# Mutations in a minibinder against methionine synthase

A histidine stands among methionines and leucines on a largely helical surface of methionine synthase from Bacillota, and a 64-residue minibinder is modelled against that surface. All structures and outcomes described here are computed, not measured.

Target sequence: MNKIITEIKQGLMDGDAQQVKEKTELALAYGVKPKKIIQQGLLPTMQSISQKFYKGEIFIPDVLMSSRAMHASLYVLQPILSLSNETSKGIVVVGTVAGDLHDIGKNMVSMMLKGAGYRVIDLGIDVPATDFITAVHKHKPDVLAMSALLTTTMGELGKVVMALKEKGLRQQVKIIIGGAPVTPEFAMAVEADAYAADSFSAIEVVNALVGEKVELFTVS

Starting binder: MSERLEKILEQAFEVYEEWREDFPDDPEADDTFISFLRVYLRKYGLEELTEEIWEEIRRRRRER

Predicted starting complex, target first:
Amino acid sequence: MNKIITEIKQGLMDGDAQQVKEKTELALAYGVKPKKIIQQGLLPTMQSISQKFYKGEIFIPDVLMSSRAMHASLYVLQPILSLSNETSKGIVVVGTVAGDLHDIGKNMVSMMLKGAGYRVIDLGIDVPATDFITAVHKHKPDVLAMSALLTTTMGELGKVVMALKEKGLRQQVKIIIGGAPVTPEFAMAVEADAYAADSFSAIEVVNALVGEKVELFTVS
Amino acid sequence: MSERLEKILEQAFEVYEEWREDFPDDPEADDTFISFLRVYLRKYGLEELTEEIWEEIRRRRRER
């Protein structure tokens, strides 16, 4: 079981999308949970690969090939992670706050939300508060999902919430925040509606905020 | 066009061709590729050129 996850990680490092796809399918066949594959295989490995890229140890074709391999795994996992049906579920705006350059978790959340039936508007990374406000005003989303992956950028989450209040838009949208340094206590302090501990739980939290359903234990 | 930019474009184009072969029926394949390309171009200060690079990638593919 852990050998299969190791093979997924090796495939990501090698940029071998076929191996990652096949080992993801094999892991599922052996009863490995999608959450474990994501949290122990995909996320930490892609984070390590991204760090090597920023250090100059590998280059654009290497990281793009690894990103392709991660996409292959997520594509296998997506139907299982969503309780998808054919009904429209709503609009979600997604972005990483200003000064934060990390995108891997956001791309995973976006892909899984699309698979779950949401229309996703992805603002990208390094998104200033004004762009979040414009997107909320223009698209009238059901959920605004924001992430900060550095302690130095966490304050931007609060700035967006405050700016939405100042513009009279706060009550029109549910706000979920996440990222490695974000805690439930911080989410409460900035008056977000919800907190997601990881990319997997983010989907369940979005489902709950939109449908007000309790399909699993709620998170706060 | 800088020598670095042209090399990046050639390398990204080669990966994109394999990307399309791996995900021929995925309607989100292009958007996913662009999203990752944009992130990685940022290291070189080229994020603002993402759309120009993407348009050139598409042009080269059409000419095959």

The binder approaches with two helices and their connecting loop. Below, residues numbered 50 or higher belong to the target, and the rest to the binder. Each design is built on, and compared with, the best design so far.

## Trp19Met and Phe36His

Binder Trp19 lies against target Ser67 and Arg68, and Phe36 against Ser67, Met70 and Asn107. Replacing both is predicted to be strongly deleterious. No reliable pose emerges, although a polar histidine may be a poor neighbour for Met70.

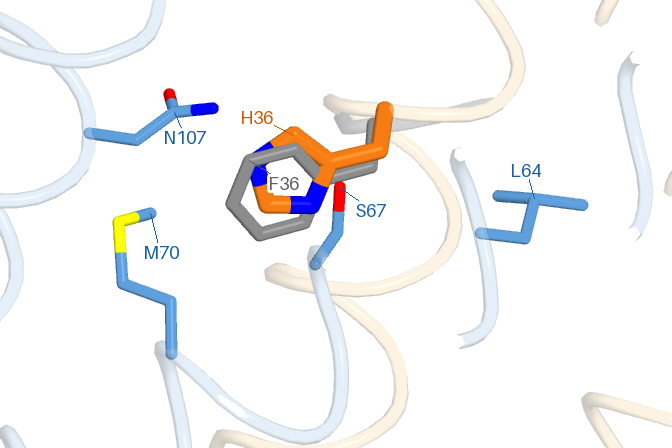
Phe36His overlaid on the earlier pose near Ser67, Met70 and Asn107, with the old side chain gray, the new one orange and target residues blue. Dashes in these pictures mark polar contacts in a single prediction; the text counts only contacts that most of the models share.

## Glu18Arg, Phe36Tyr and Tyr44Phe

Glu18 touches target Met65 and forms a salt bridge with Arg68, Phe36 meets Met70, and Tyr44 rests on Phe53 and Ile60. This design is expected to be a weaker binder. Its placement is uncertain, but arginine at 18 could turn attraction to Arg68 into repulsion.

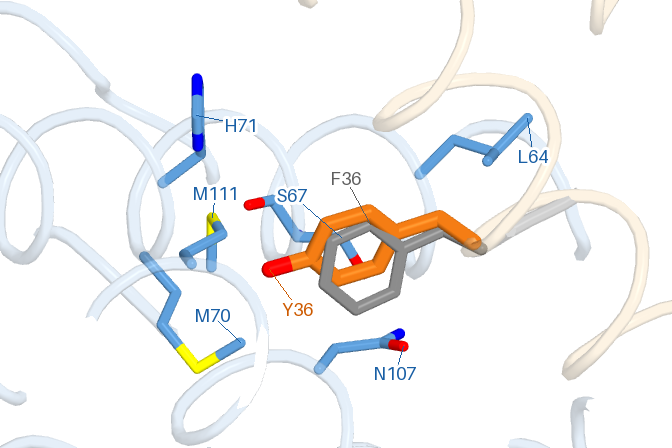
Phe36Tyr overlaid on the earlier pose near Ser67, Met70 and Asn107.

## Glu18Leu, Thr32Phe and Phe36Met

Alongside the changes at Glu18 and Phe36, this design replaces Thr32, which touches target His71. It is predicted to bind far better, and all three mutations are carried forward.

Leu18 gives up the salt bridge but lies along Met65 and Arg68. Phe32 reaches Met70, His71, Leu74 and Met108, while Met36 keeps Ser67 and Met70 and adds Met108 and Phe200. Nearby, binder Trp19 and Tyr40 gain hydrogen bonds to His71 and Ser50, respectively, as Tyr40 loses its bond to Ser67. A ring beside a flexible methionine probably covers this nonpolar patch more fully, though the individual contributions are unresolved.

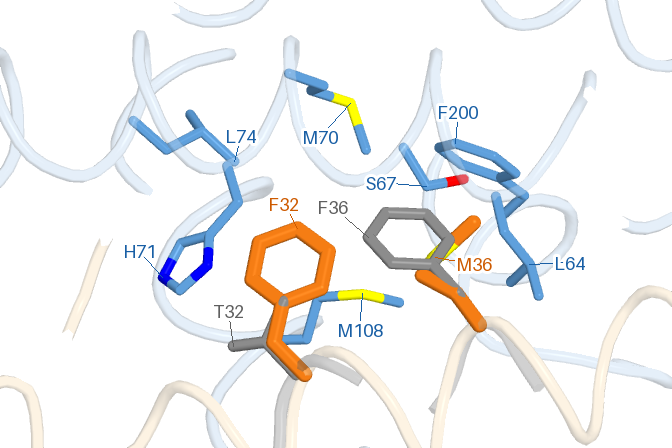
Phe36Met and Thr32Phe near Met70, His71, Leu74, Met108 and Phe200, with the old binder overlaid on the new pose.

## Gln11Tyr, Trp19His and Phe32Arg

Gln11 touches target Pro61, Trp19 hydrogen-bonds to His71, and Phe32 occupies the patch around Leu74. The combination is predicted to be highly damaging and yields no dependable pose. Placing a charge among leucine and methionine side chains is one plausible cause.

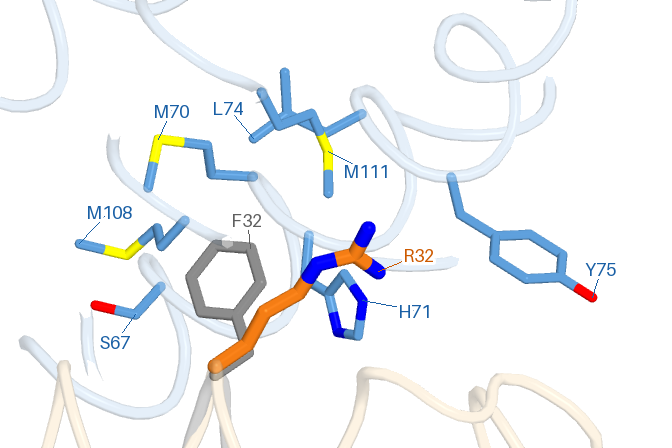
Phe32Arg overlaid on the earlier pose near Met70, His71, Leu74 and Met108.

## Phe23Gln and Ser35His

Phe23, in the binder's loop, contacts target His71, Ala72 and Tyr75, while Ser35 meets Ile104 and Met108. The pair is predicted to be beneficial and joins the best design so far. Gln23 retains Ala72 and Tyr75. His35 extends to Gly105 and hydrogen-bonds to Ser199, suggesting that its ring supplies both packing and a polar partner.

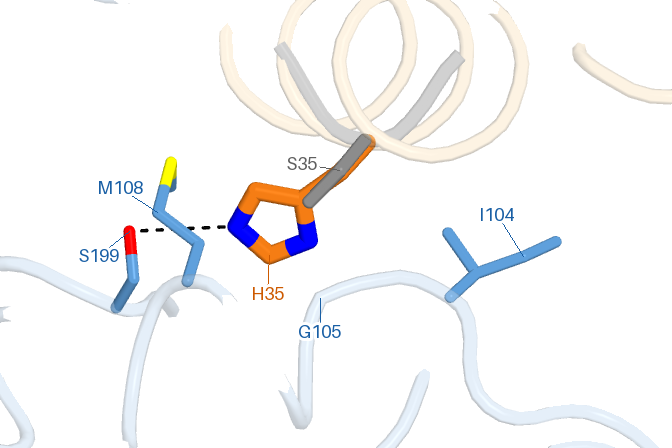
Ser35His beside Ile104, Gly105, Met108 and Ser199.

## Val15Leu, Tyr40Asp and Lys43Ile

Val15 sits against target Pro61, Leu64 and Met65. Tyr40 contacts Phe53 and Val63 and hydrogen-bonds to Ser50, and Lys43 lies on Phe53 and Tyr54. This design is expected to be a much weaker binder. It cannot be placed reliably, but a short, charged aspartate seems ill suited to replace the Tyr40 ring.

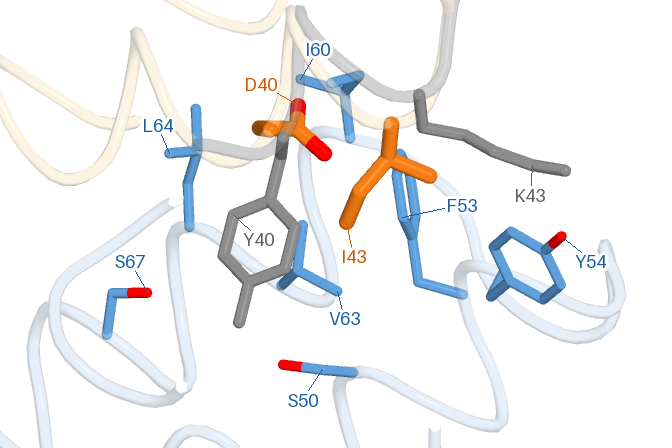
Tyr40Asp and Lys43Ile overlaid on the earlier pose near Ser50, Phe53, Tyr54 and Val63.

## Val39Arg and Lys43Ile

Val39 only grazes target Asp198, while Lys43 meets Phe53 and Tyr54. Mutating both is predicted to be advantageous, and both changes are kept.

Arg39 forms a salt bridge with Asp198, hydrogen-bonds to Ser50 and lies against Phe200. Ile43 offers the same two aromatic rings a nonpolar surface, and binder His35 gains a hydrogen bond to the Ser199 backbone. Arginine's reach and charge may explain much of the gain. Lys43Ile alone is unlikely to have caused the preceding loss.

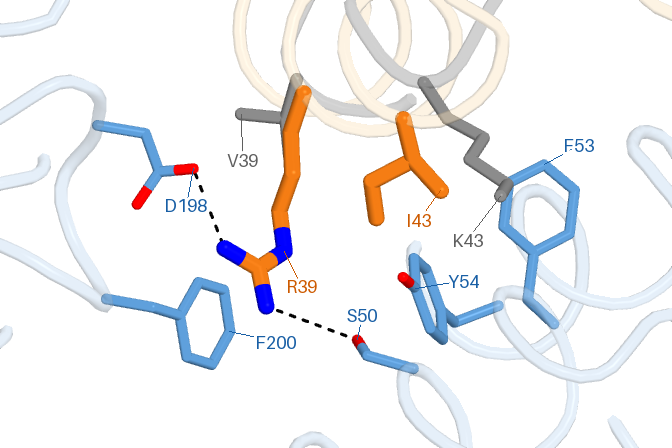
Lys43Ile and Val39Arg near Ser50, Phe53, Tyr54, Asp198 and Phe200.

## Arg38Leu, Tyr40Glu and Leu41Phe

Arg38 and Leu41 make marginal contact with target Ala180 and Ile60, respectively, whereas Tyr40 engages Ser50, Phe53 and Val63. The design is predicted to bind far worse. Leu38 just brushes Ile104 and Phe41 rests on Ile60. Glu40 loses the Ser50 hydrogen bond and leaves a charge beside Phe53 and Val63, probably at considerable cost. His35 also loses its bond to the Ser199 backbone.

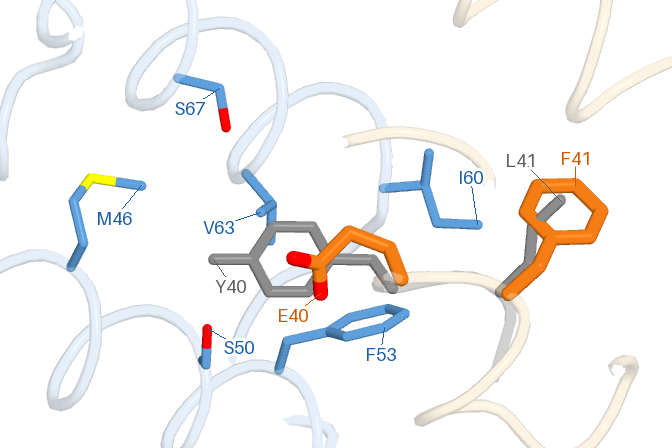
Tyr40Glu and Leu41Phe near Ser50, Phe53, Ile60 and Val63.

## Arg39Ile and Tyr44Glu

Arg39 links target Asp198 and Ser50, and Tyr44 covers Phe53 and Ile60. These mutations are predicted to be deleterious. Ile39 still touches Asp198 and Phe200 but offers no salt bridge or hydrogen bond, Glu44 loses Ile60, and His35 releases the Ser199 backbone. Both polar pairing and nonpolar packing appear to suffer.

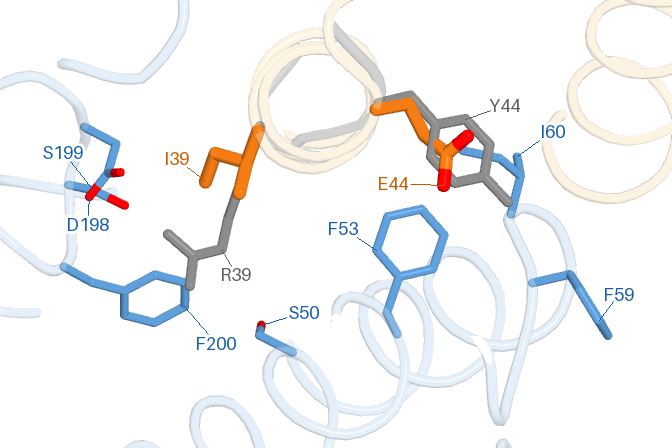
Arg39Ile and Tyr44Glu near Ser50, Phe53, Ile60, Asp198 and Phe200.

## Gln11Leu, His35Lys and Tyr40Trp

Gln11 meets target Pro61, while His35 and Tyr40 hydrogen-bond to Ser199 and Ser50, respectively. A much weaker binder is expected, and no trustworthy pose is found. Lysine may fail to reproduce the histidine's geometry, and tryptophan is bulkier than tyrosine and lacks its hydroxyl.

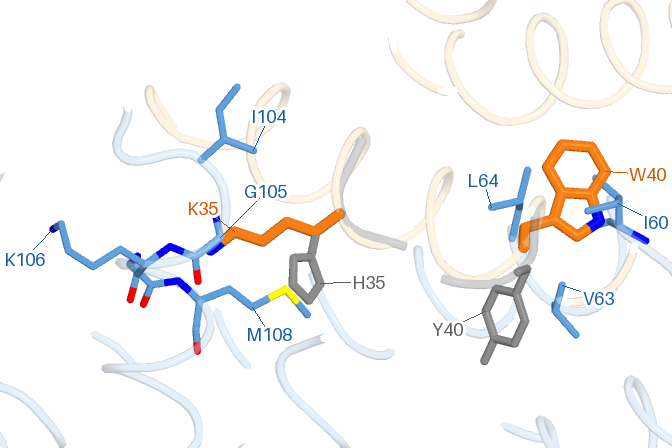
Tyr40Trp and His35Lys overlaid on the earlier pose near Val63, Leu64, Gly105 and Met108.

## Val15Ile and Trp19Lys

Val15 nestles among target Pro61, Leu64 and Met65, and Trp19 contacts Ser67, Arg68 and His71. The pair is predicted to be severely damaging, with the binder's position unresolved. Lysine could be repelled by Arg68, or isoleucine could crowd a space that fits valine.

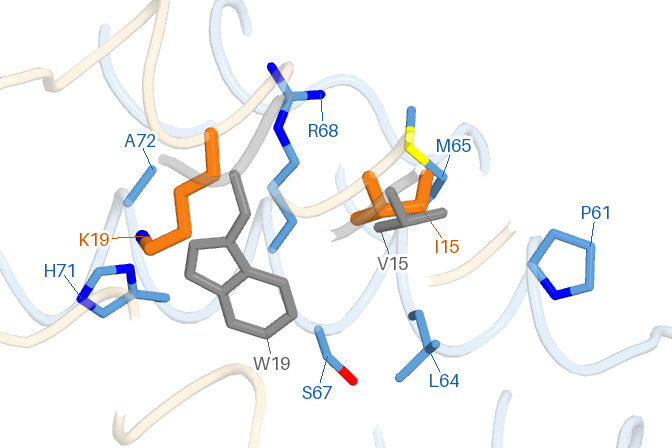
Val15Ile and Trp19Lys overlaid on the earlier pose near Pro61, Leu64, Met65, Arg68 and His71.

## Phe32Thr and His35Ser

Phe32 contacts target His71, Leu74, Met108 and Met111, and His35 spans Gly105, Met108, Asp198 and Ser199. Restoring both starting residues is predicted to be strongly deleterious. Thr32 keeps only His71 and Met108, and Ser35 only a hydrogen bond to Ser199. The smaller side chains probably leave this surface underfilled.

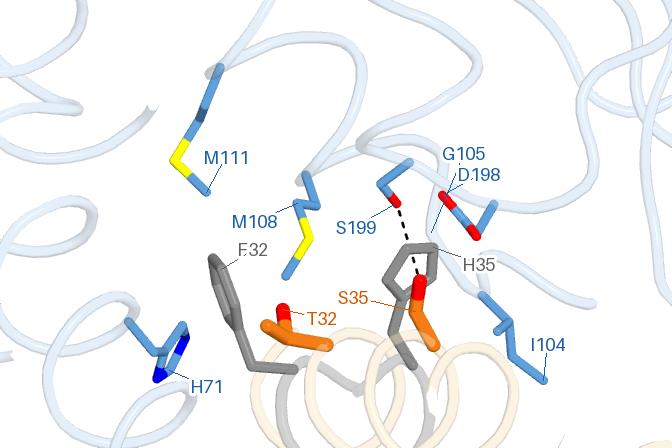
His35Ser and Phe32Thr near His71, Met108, Met111 and Ser199.

## Trp19Glu and Glu28Leu

Trp19 lies along target Ser67 and Arg68 and hydrogen-bonds to His71, while Glu28 hydrogen-bonds to Asn107. The exchange is predicted to be roughly neutral and is not carried forward. Leu28 touches Asn107 without the bond. Glu19 preserves the His71 bond and the Arg68 contact, so a large ring seems dispensable here if the replacement suits those two neighbours.

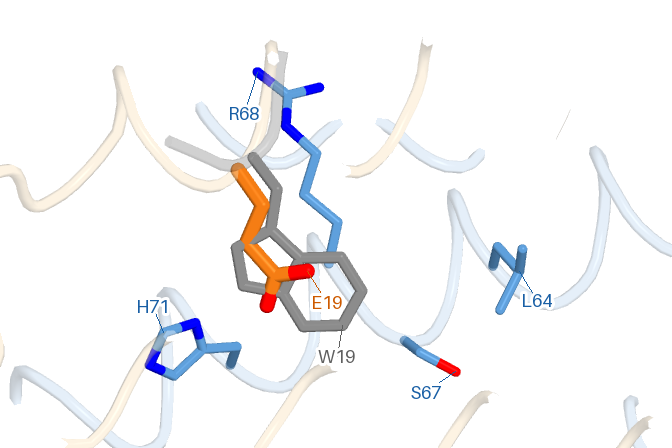
Trp19Glu beside Leu64, Ser67, Arg68 and His71.

## Met36Phe and Arg39Ile

Met36 sits among target Ser67, Met70, Met108 and Phe200, and Arg39 pairs with Asp198. This design is predicted to bind much worse. Ile39 again forfeits the salt bridge and the Ser50 bond, and His35 loses the Ser199 backbone. Phe36 keeps the same neighbours as methionine, so contacts alone do not explain why the loss exceeds that of Arg39Ile with Tyr44Glu. The rigid ring may fit less comfortably.

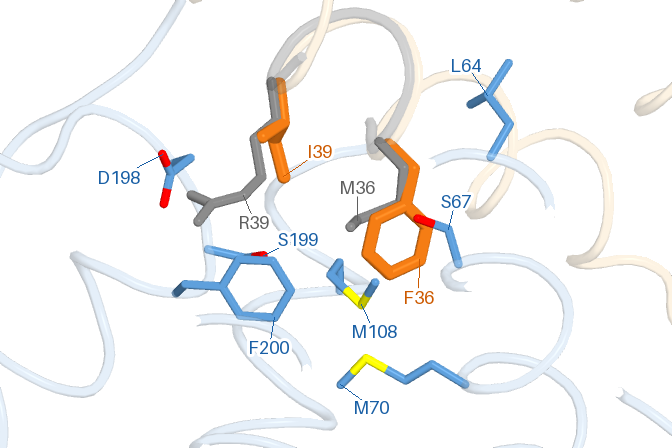
Met36Phe and Arg39Ile near Ser67, Met70, Met108, Asp198 and Phe200.

## Leu18Phe and Asp22Gly

Leu18 rests on target Met65 and Arg68, and Asp22 forms a salt bridge with Arg68. The mutations are predicted to be highly damaging and give no credible pose. Glycine removes the charge partner and may loosen the end of the first helix, though the larger Phe18 could also contribute.

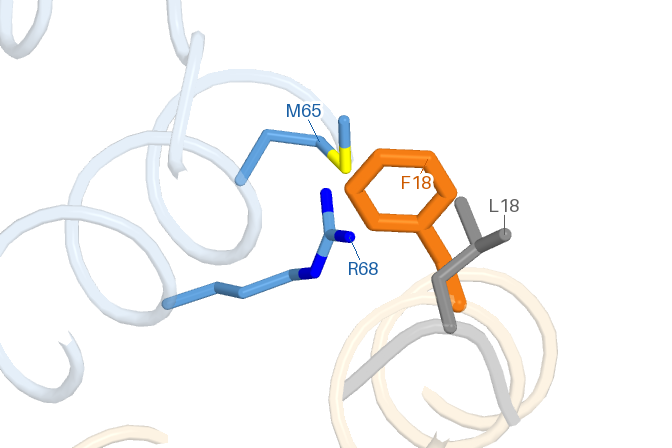
Leu18Phe overlaid on the earlier pose near Met65 and Arg68.

## Asp22Tyr and Phe32Trp

Asp22 pairs with target Arg68, and Phe32 lies among His71, Leu74, Met108 and Met111. The result is expected to be a far weaker binder, with no settled placement. Tyrosine cannot maintain the salt bridge, and tryptophan may be too large for the patch.

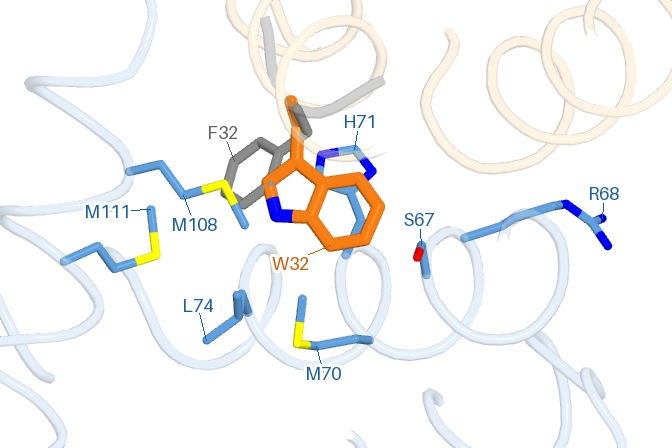
Phe32Trp overlaid on the earlier pose near His71, Leu74, Met108 and Met111.

## Ala12Trp and Tyr40Trp

Ala12 scarcely reaches target Leu64, while Tyr40 contacts Ser50, Phe53 and Val63. The design is predicted to bind far worse. Without a reliable pose the cause is uncertain, but either tryptophan could hold the binder's helices away from the target.

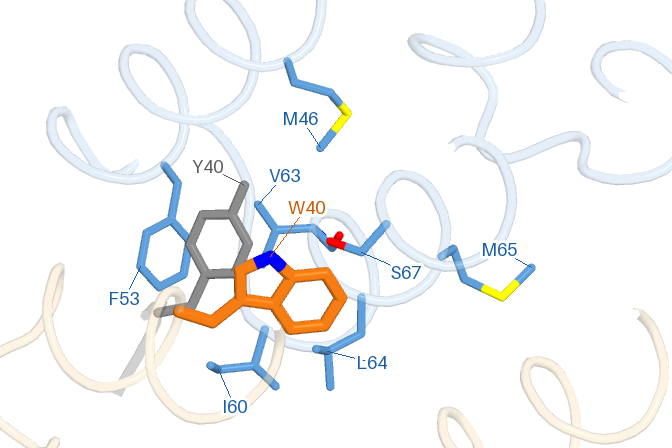
Tyr40Trp overlaid on the earlier pose near Phe53, Ile60, Val63 and Leu64.

## Gln23Phe and His35Ser

Gln23 touches target Tyr75, and His35 hydrogen-bonds to both the side chain and backbone of Ser199. Reverting both is predicted to be deleterious. Phe23 regains His71 and Ala72, whereas Ser35 loses the backbone bond and the packing on Gly105, Met108 and Asp198, making position 35 the likelier cause. The loss is smaller than when His35Ser accompanies Phe32Thr, consistent with a separate contribution from Phe32.

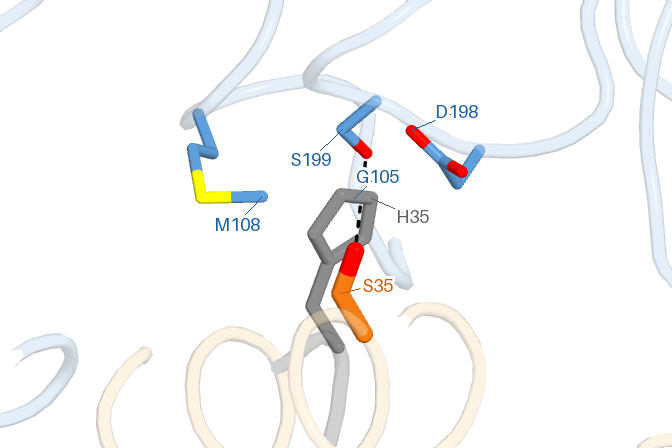
His35Ser beside Gly105, Met108, Asp198 and Ser199.

## The final design and the target's preferences

The best design overall carries Glu18Leu, Phe23Gln, Thr32Phe, Ser35His, Phe36Met, Val39Arg and Lys43Ile. It has a confidently modelled interface and is predicted to bind far better than the starting design.

Final binder: MSERLEKILEQAFEVYELWREDQPDDPEADDFFIHMLRRYLRIYGLEELTEEIWEEIRRRRRER

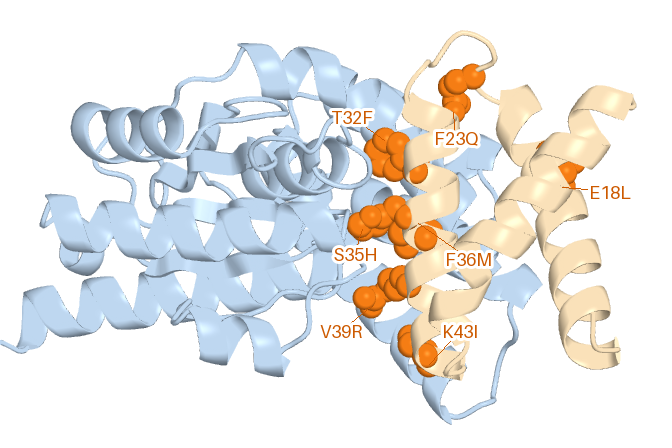
The final complex, with the target pale blue, the binder pale orange and side chains that differ from the start shown as orange spheres.

Because mutations were made in groups, preferences at single positions remain inferences. On the binder's second helix, the predictions favor phenylalanine at 32 and flexible methionine at 36 over the target patch of Met70, Leu74, Met108 and Phe200. They favor histidine at 35 for Ser199, arginine at 39 for Asp198 and Ser50, and tyrosine at 40 to combine a Ser50 hydrogen bond with packing on Phe53 and Val63. Ile43 and Tyr44 provide nonpolar cover for target Phe53, Tyr54 and Ile60.

On the first helix, the predictions favor compact valine at 15, leucine at 18 beside target Met65, and aspartate at 22 opposite Arg68. Position 19 appears to accept either tryptophan or glutamate, each of which hydrogen-bonds to His71.

The changes to avoid, according to these predictions, are positive charges facing Arg68, charged side chains at 32, 40 or 44, tryptophan at 12, 32 or 40, smaller residues at 32 and 35, and loss of the salt bridges to Arg68 from position 22 and to Asp198 from position 39.